# Nanobody mutations against PTS lactose/cellobiose transporter subunit IIA

The target is PTS lactose/cellobiose transporter subunit IIA from Enterobacterales.

Target sequence: MTTATALDLEEIVLSIIVNAGEARSQSLQALSLAGEGNLVEARARLSAAELALREAHKTQTRLIEDEARGIHHPVSLLMIHAQDHLMNAITINDLVSIQIKKYA

Starting nanobody, numbered sequentially along the chain: EVQLVESGGGLVQPGGSLRLSCAASGRTFSDYTIGWFRQAPGQEREFVALIIRDSDDPDYSDSAKGRFTISRDNAKNTVYLQMNSLKPEDTGVYFCAASDSAGGDFAYWGQGTQVTVSS

In silico complex, binder last:
């Protein structure tokens, strides 16, 4: 069993920021592609975004599991910032997923 | 909301194969990312495979890659997990789960089907 004490919190934060940023970009690109009539590529971008978001969520889940086990991590502005990026990217992906169905 | 029912579990020898089915009722199954999870006695539930909503792109755990294949038949509202080269460590209760959010938890779960790999 691997605990968060074996992991660098900076690495976790960077992983969340990177995956959320990629997912947000791909989701917005999917909306543009759908508006241009390219639904095949739009769906591919949304799928890639969802996979990136699920990977970032696993990282956050690991921190939450650590707290349940008594391993407490300090709350930092950088971690809050990363969390904001993650939640925003998830919301954007969900909204675009709904919107592109209208072009089908 | 969606209701999920798993089937296809059973007893199989090491090296054997099983195909699990997850049948859905309610809303269109293609609107959901569908995952398979498993739980051995005394262990935490672990991810096995998922198939992404709309696109049907699959993703697999390291232990499933190369041996398991997830697929979806939207006409039958059914997701399949083909399990080949089964090992004793694959033993457990297999659950089908559905998610309607890109980063959210799987909100809907089936009751599970038992898979036992034993000589």
């Amino acid at each position: 069993m691997t605990t968060a004490t074996a992991l660098d919190l900076e690495e976790i934060v960077l992983s969340i920021i990177v995956n959320a940023g990629e997912a947000r970009s791909q989701s917005l690109q999917a909306l543009s592609l759908a508006g241009e009539g390219n639904l095949v590529e739009a769906r591919a971008r949304l799928s890639a975004a969802e996979l990136a978001l699920r990977e970032a969520h696993k990282t956050q889940t690991r921190l939450i599991e650590d707290e349940a086990r008594g391993i407490h991590h300090p709350v930092s502005l950088l971690m809050i910032h990363a969390q904001d990026h993650l939640m925003n990217a998830i919301t954007i992906n969900d909204l675009v997923s709904i919107q592109i169905k209208k072009y089908a | 909301e969606v209701q999920l029912v798993e089937s296809g579990g059973g007893l199989v020898q090491p090296g054997g194969s099983l195909r699990l089915s997850c049948a859905a009722s309610g809303r269109t199954f293609s609107d959901y990312t569908i995952g398979w999870f498993r739980q051995a006695p005394g262990q935490e539930r672990e991810f096995v495979a998922l198939i992404i909503r709309d696109s049907d792109d699959p993703d697999y755990s390291d232990s499933a890659k190369g041996r398991f294949t997830i697929s979806r038949d939207n006409a039958k509202n059914t997701v399949y997990l083909q399990m080949n080269s089964l090992k004793p460590e694959d033993t457990g209760v297999y659950f089908c789960a559905a998610s309607d959010s890109a980063g959210g938890d799987f909100a809907y779960w089936g009751q599970g089907t038992q898979v036992t790999v034993s000589s």

All structures and binding effects here are computed by a model, not measured.

## Step 1: aspartate 57 to leucine

In the starting nanobody, our initial template, Asp57 of CDR2 hydrogen-bonds to the target's Ser47.

The leucine variant ranks better and becomes the template. Leu57 rests against the target's Ser47 and Leu51, and the nanobody's Arg53 settles against target Glu50, although Ser55 loses its hydrogen bond to Ser47. A nonpolar side chain probably suits the exposed Leu51 better than a carboxylate does.

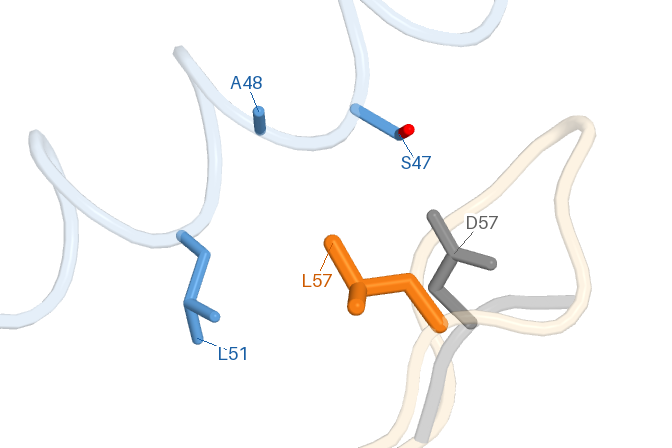
Aspartate 57 to leucine near Ser47, Ala48 and Leu51, with the old side chain gray, the new one orange and target residues blue. Each close-up shows one of several predicted models, with close polar atoms joined by dashes; some don't hold up in repeat predictions, and the text doesn't count them.

## Step 2: aspartate 54 to tyrosine, leucine 57 to aspartate

Asp54 in CDR2 only grazes the target's Arg43 and Lys101, while Leu57 covers Ser47 and Leu51.

This pair underperforms in silico, so the template stays. Tyr54 reaches target Arg43 and Ser97, and the nanobody's Ser55 regains its hydrogen bond, but Asp57 hardly meets Ser47 and leaves Leu51. Undoing the leucine could explain the drop, so tyrosine's own effect is unclear.

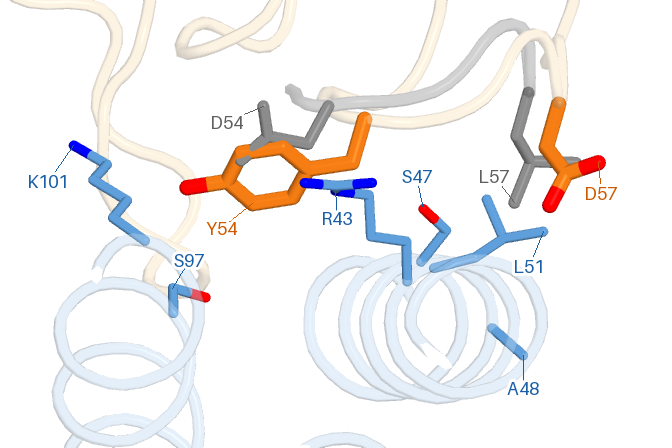
Aspartate 54 to tyrosine and leucine 57 to aspartate, with target Arg43, Ser47, Leu51, Ser97 and Lys101.

## Step 3: leucine 50 to glutamine, aspartate 59 to phenylalanine

Both positions are in CDR2. Leu50 brushes the target's Arg54, and Asp59 lies against Leu51, close to the like-charged Glu55.

By the model, the variant is much less likely to bind, and it is dropped. Gln50 skims target Leu51 and Arg54, while Phe59 contacts Leu51, Glu55 and Lys58. Removing a repulsion and adding contact looks attractive, so the contacts don't explain the loss.

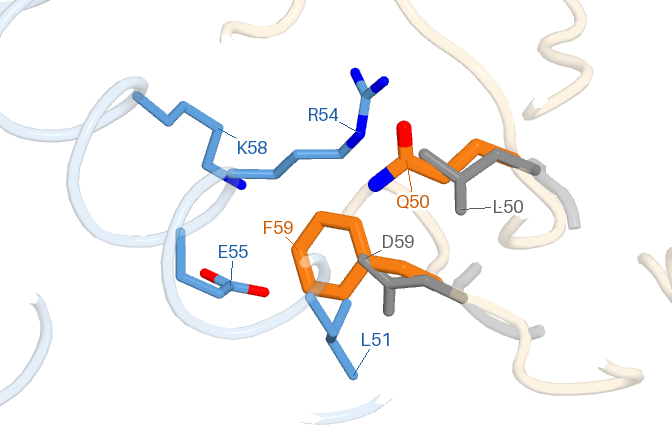
Leucine 50 to glutamine and aspartate 59 to phenylalanine, with target Leu51, Arg54, Glu55 and Lys58.

## Step 4: aspartate 54 to glutamate, aspartate 105 to glycine

Asp54 sits loosely by the target's Arg43 and Lys101. Asp105, in CDR3, has no lasting contact with the target.

The result ranks far worse, and the model cannot place the nanobody reliably. Glutamate may be too long, or glycine may loosen CDR3, but the two cannot be separated. Neither is kept.

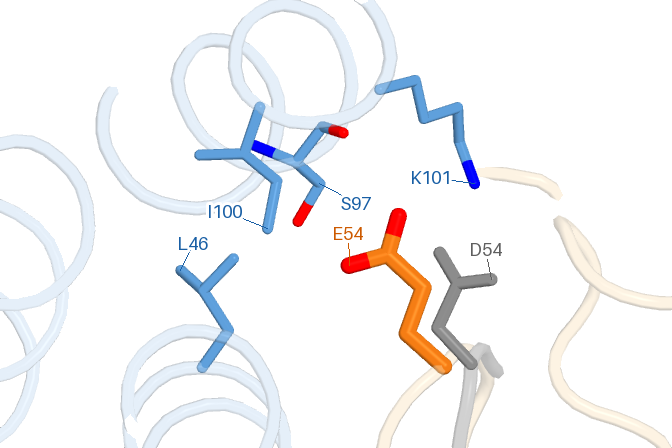
Aspartate 54 to glutamate, laid onto the template's pose near target Leu46, Ser97, Ile100 and Lys101.

## Step 5: alanine 102 to serine

Ala102 in CDR3 nestles against the target's Glu50, Leu53 and Asn93, and its backbone hydrogen-bonds to Asp94.

Serine underperforms badly in silico and is rejected. It adds hydrogen bonds to target Asn93 and Asp94 but loses Leu53. The nanobody's Arg53 also gives up its hydrogen bond to Asn93 and its close fit against Glu50. The hydroxyl probably competes with existing partners in a spot better suited to a methyl group.

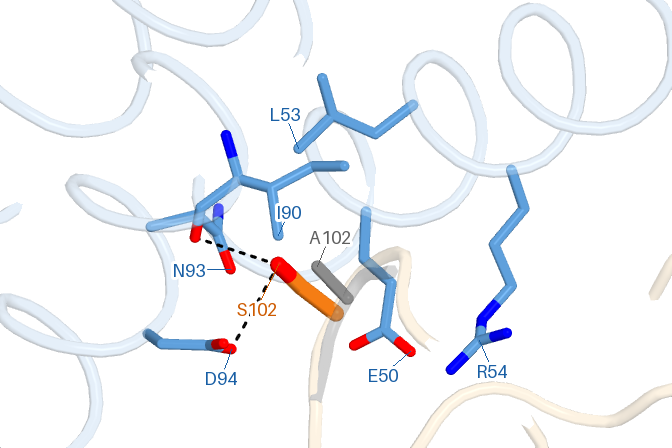
Alanine 102 to serine among target Glu50, Leu53, Arg54, Ile90, Asn93 and Asp94.

## Step 6: leucine 50 to glutamine, glycine 104 to lysine

Leu50 in CDR2 and Gly104 in CDR3 each make only slight contact with the target's Arg54.

Together the mutations outperform the template in silico, and both carry forward. Gln50 remains peripheral, while the Lys104 backbone hydrogen-bonds to target Arg54. The nanobody's Arg53 gains a backbone hydrogen bond to Ser47, and its Asp54 now lies against target Arg43 and Leu46.

Replacing a flexible glycine may steady CDR3, though neither mutation is tested alone. Since Gln50 is tolerated here, Phe59 becomes the likelier culprit in step 3.

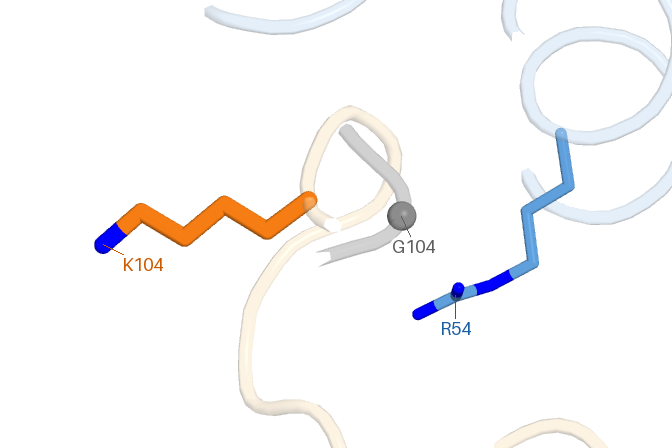
Glycine 104 to lysine beside target Arg54.

## Step 7: aspartate 54 to glycine, aspartate 56 to histidine

Besides contacting the target's Arg43 and Leu46, Asp54 now hydrogen-bonds to Ser97 and forms a salt bridge with Lys101, despite the nearby negative Glu50. Its CDR2 neighbor Asp56 just brushes Ser47.

This combination ranks far worse, with no dependable binding mode, and is discarded. Glycine removes all of Asp54's side-chain interactions, a plausible cause, although histidine may contribute.

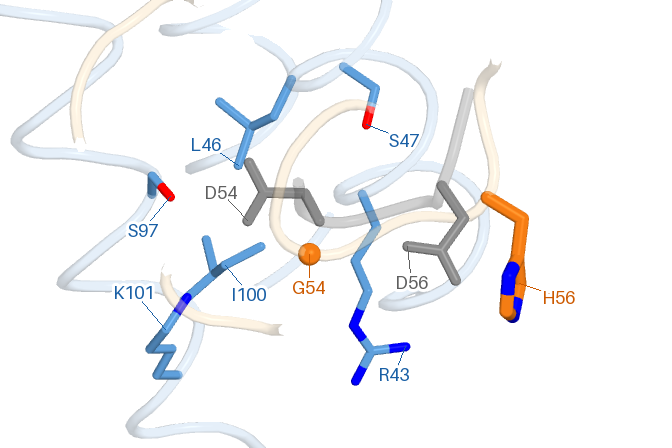
Aspartate 54 to glycine and aspartate 56 to histidine, laid onto the template's pose near target Arg43, Leu46, Ser47, Ser97 and Lys101.

## Step 8: isoleucine 52 to asparagine

Ile52 in CDR2 lies across the target's Ser47, Glu50 and Leu51.

With asparagine, the model finds binding far less likely and settles on no clear pose, so isoleucine stays. An amide of similar size probably cannot replace a hydrophobic contact along this helix, and burying it would cost favorable interactions with water.

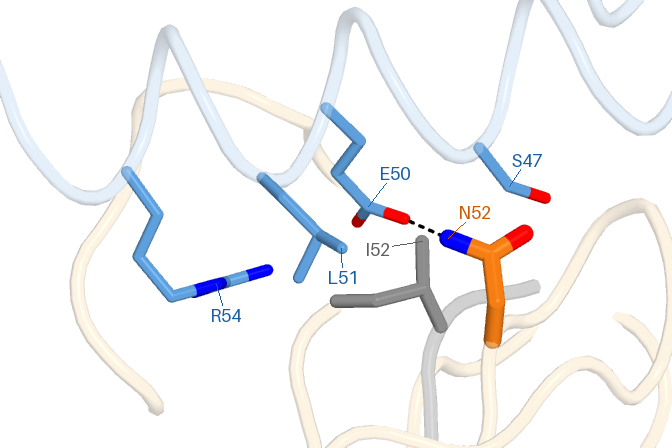
Isoleucine 52 to asparagine, with target Ser47, Glu50, Leu51 and Arg54.

## Step 9: glutamine 50 to tryptophan

Gln50 lightly touches the target's Leu51 and Arg54.

Tryptophan ranks far below the template and is not adopted. The model's placement becomes uncertain. Leucine and glutamine both fit here, so the large indole may crowd the interface or neighboring nanobody residues.

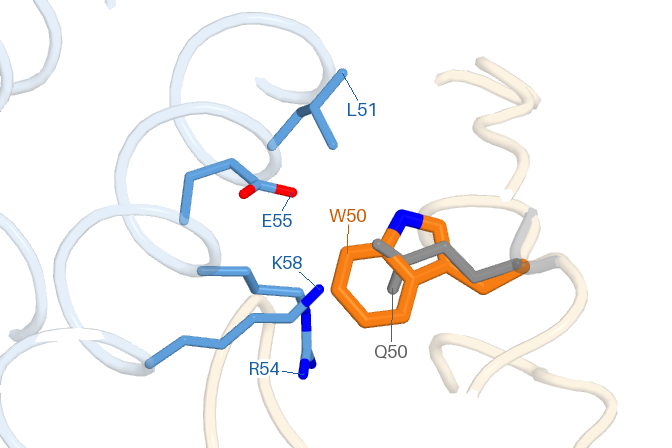
Glutamine 50 to tryptophan, laid onto the template's pose near target Leu51, Arg54, Glu55 and Lys58.

## Step 10: leucine 57 to alanine, aspartate 59 to asparagine

Leu57 covers the target's Ser47 and Leu51, and Asp59 meets Leu51 near Glu55.

In silico, the double mutant falls far short and gives no trustworthy complex, leaving the template unchanged. Alanine would expose much of the surface leucine covers, consistent with step 1, but the loss of Asp59's charge could matter too.

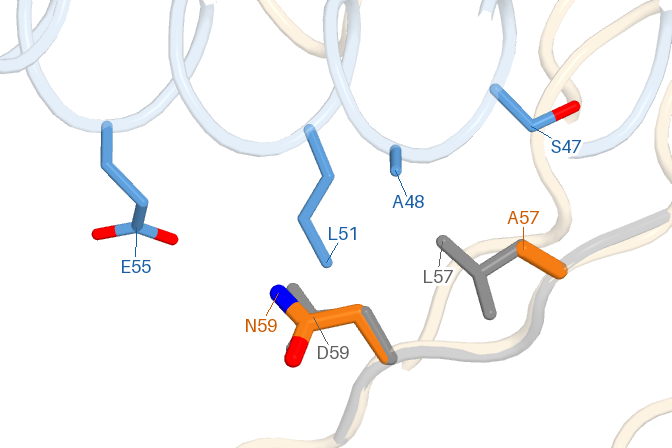
Leucine 57 to alanine and aspartate 59 to asparagine, laid onto the template's pose near target Ser47, Ala48, Leu51 and Glu55.

## Step 11: serine 55 to aspartate, serine 99 to glutamine

Ser55 in CDR2 touches the target's Arg43 and hydrogen-bonds to Ser47 through both backbone and side chain. Ser99 in CDR3 hydrogen-bonds to target Arg54.

The pair is far less likely to bind, by the model, and is set aside without a credible pose. Either larger side chain might spoil a short-range hydrogen bond, and Asp55 would also add charge to an already acidic loop.

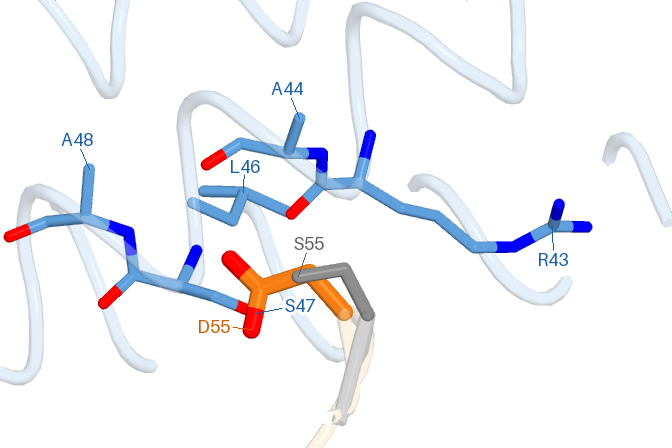
Serine 55 to aspartate, laid onto the template's pose near target Arg43, Ala44, Leu46, Ser47 and Ala48.

## Step 12: phenylalanine 106 to leucine

Phe106 in CDR3 has only glancing contact with the target's Arg54.

Leucine ranks much worse, with no well-defined complex, and is not retained. So slight a contact hardly explains this. The ring may instead support the shape of CDR3.

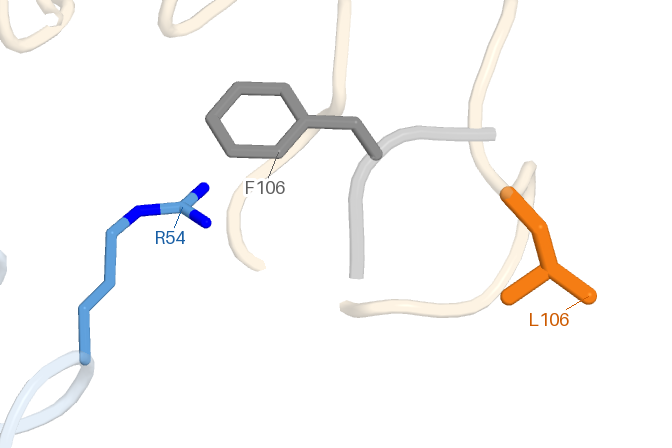
Phenylalanine 106 to leucine, laid onto the template's pose beside target Arg54.

## Step 13: glutamine 50 to tyrosine, aspartate 59 to leucine

Gln50 skims the target's Leu51 and Arg54, while Asp59 sits between Leu51 and Glu55.

The template stays, as this variant underperforms by a wide margin and cannot be positioned with confidence. Tyrosine may share tryptophan's bulk problem, but Asp59 is replaced as well, so the blame is uncertain.

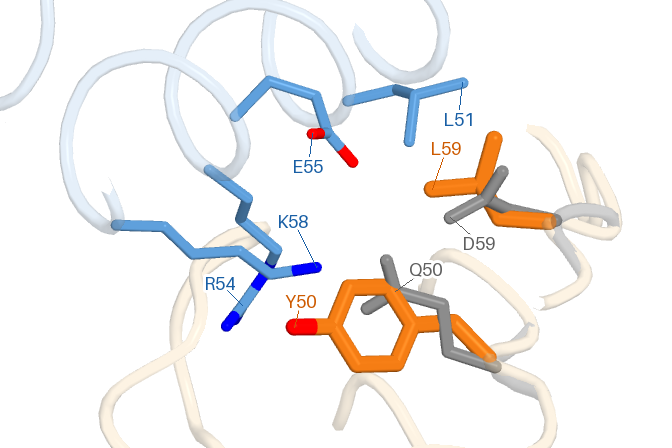
Glutamine 50 to tyrosine and aspartate 59 to leucine, laid onto the template's pose near target Leu51, Arg54, Glu55 and Lys58.

## Step 14: phenylalanine 106 to glutamate

This mutation puts a negative charge where Phe106 brushes the target's positive Arg54.

Binding becomes far less likely by the model, and the mutation is dropped. No reliable pose emerges to show a salt bridge. With both a hydrophobic and an acidic replacement faring poorly, the aromatic ring itself seems to matter.

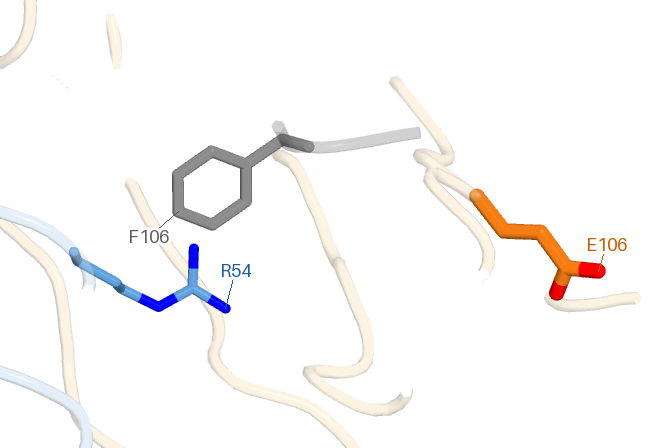
Phenylalanine 106 to glutamate, laid onto the template's pose beside target Arg54.

## Step 15: threonine 33 to glutamine

Thr33 in CDR1 hydrogen-bonds to the target's Glu50 and leans against Arg54.

Glutamine ranks far worse, leaves the pose unresolved and is rejected. It can also donate a hydrogen bond, but probably reaches too far for a space that compact threonine fills.

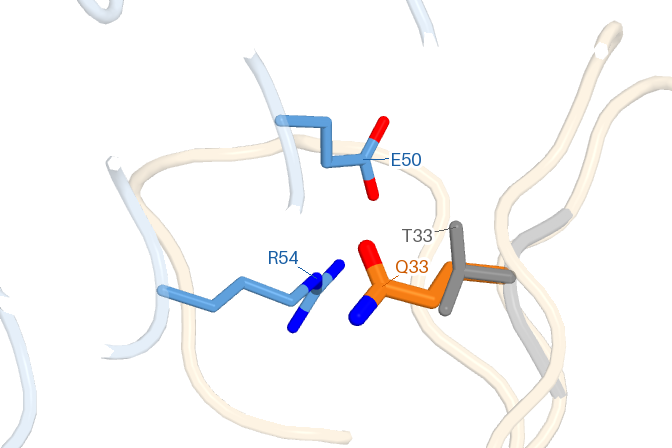
Threonine 33 to glutamine, laid onto the template's pose near target Glu50 and Arg54.

## Step 16: aspartate 59 to serine

Asp59 contacts the target's Leu51 and carries the same charge as nearby Glu55.

Serine greatly underperforms in silico, with no convincing pose, so aspartate remains. This isolated mutation shows that removing the apparent repulsion is not enough to help. Every variant replacing Asp59 fares poorly, suggesting a role, perhaps structural, that its target contacts don't reveal.

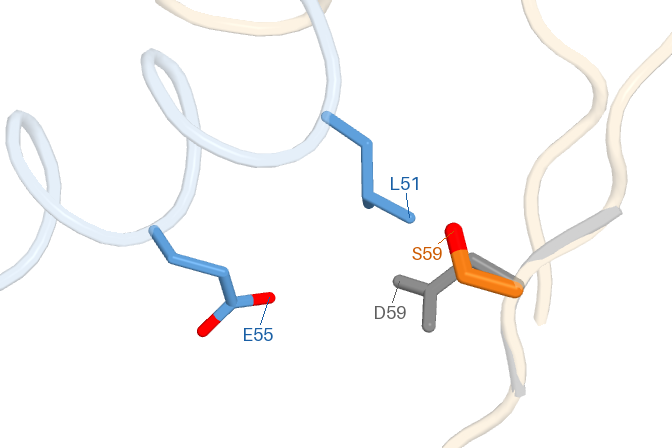
Aspartate 59 to serine, laid onto the template's pose near target Leu51 and Glu55.

## The resulting design

The best design is the step 6 template, carrying leucine 50 to glutamine, aspartate 57 to leucine and glycine 104 to lysine. It ranks far better than the start, and its predicted interface is moderately confident.

Final sequence: EVQLVESGGGLVQPGGSLRLSCAASGRTFSDYTIGWFRQAPGQEREFVAQIIRDSDLPDYSDSAKGRFTISRDNAKNTVYLQMNSLKPEDTGVYFCAASDSAGKDFAYWGQGTQVTVSS

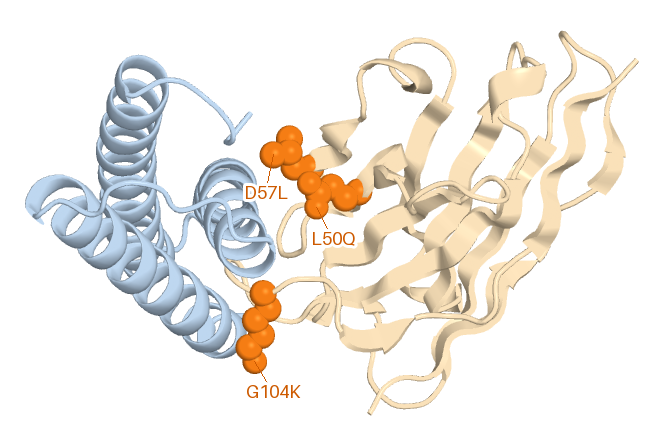
The final complex, with the target pale blue, the nanobody pale orange and side chains that differ from the start as orange spheres.

## What this target wants from a binder

The predictions favor hydrophobic cover over the target's helix at Ser47 and Leu51, supplied by the nanobody's Ile52 and Leu57. Around target Glu50 and Arg54, they favor compact side chains, namely Thr33 and the nonpolar Ala102. Ser99 and the CDR3 backbone hydrogen-bond to Arg54, and Lys104 is favored together with Gln50.

Complementary charges complete the modelled interface. The nanobody's Arg53 pairs with target Glu50 and Asp94, and its Asp31 and Asp54 pair with Lys101, although none is tested by a lone mutation.

The model disfavors large aromatics at nanobody position 50, polar replacements at 52 and 102, and a longer side chain at 33. It also favors keeping Asp59 and Phe106, even though their target contacts make them look easy to improve.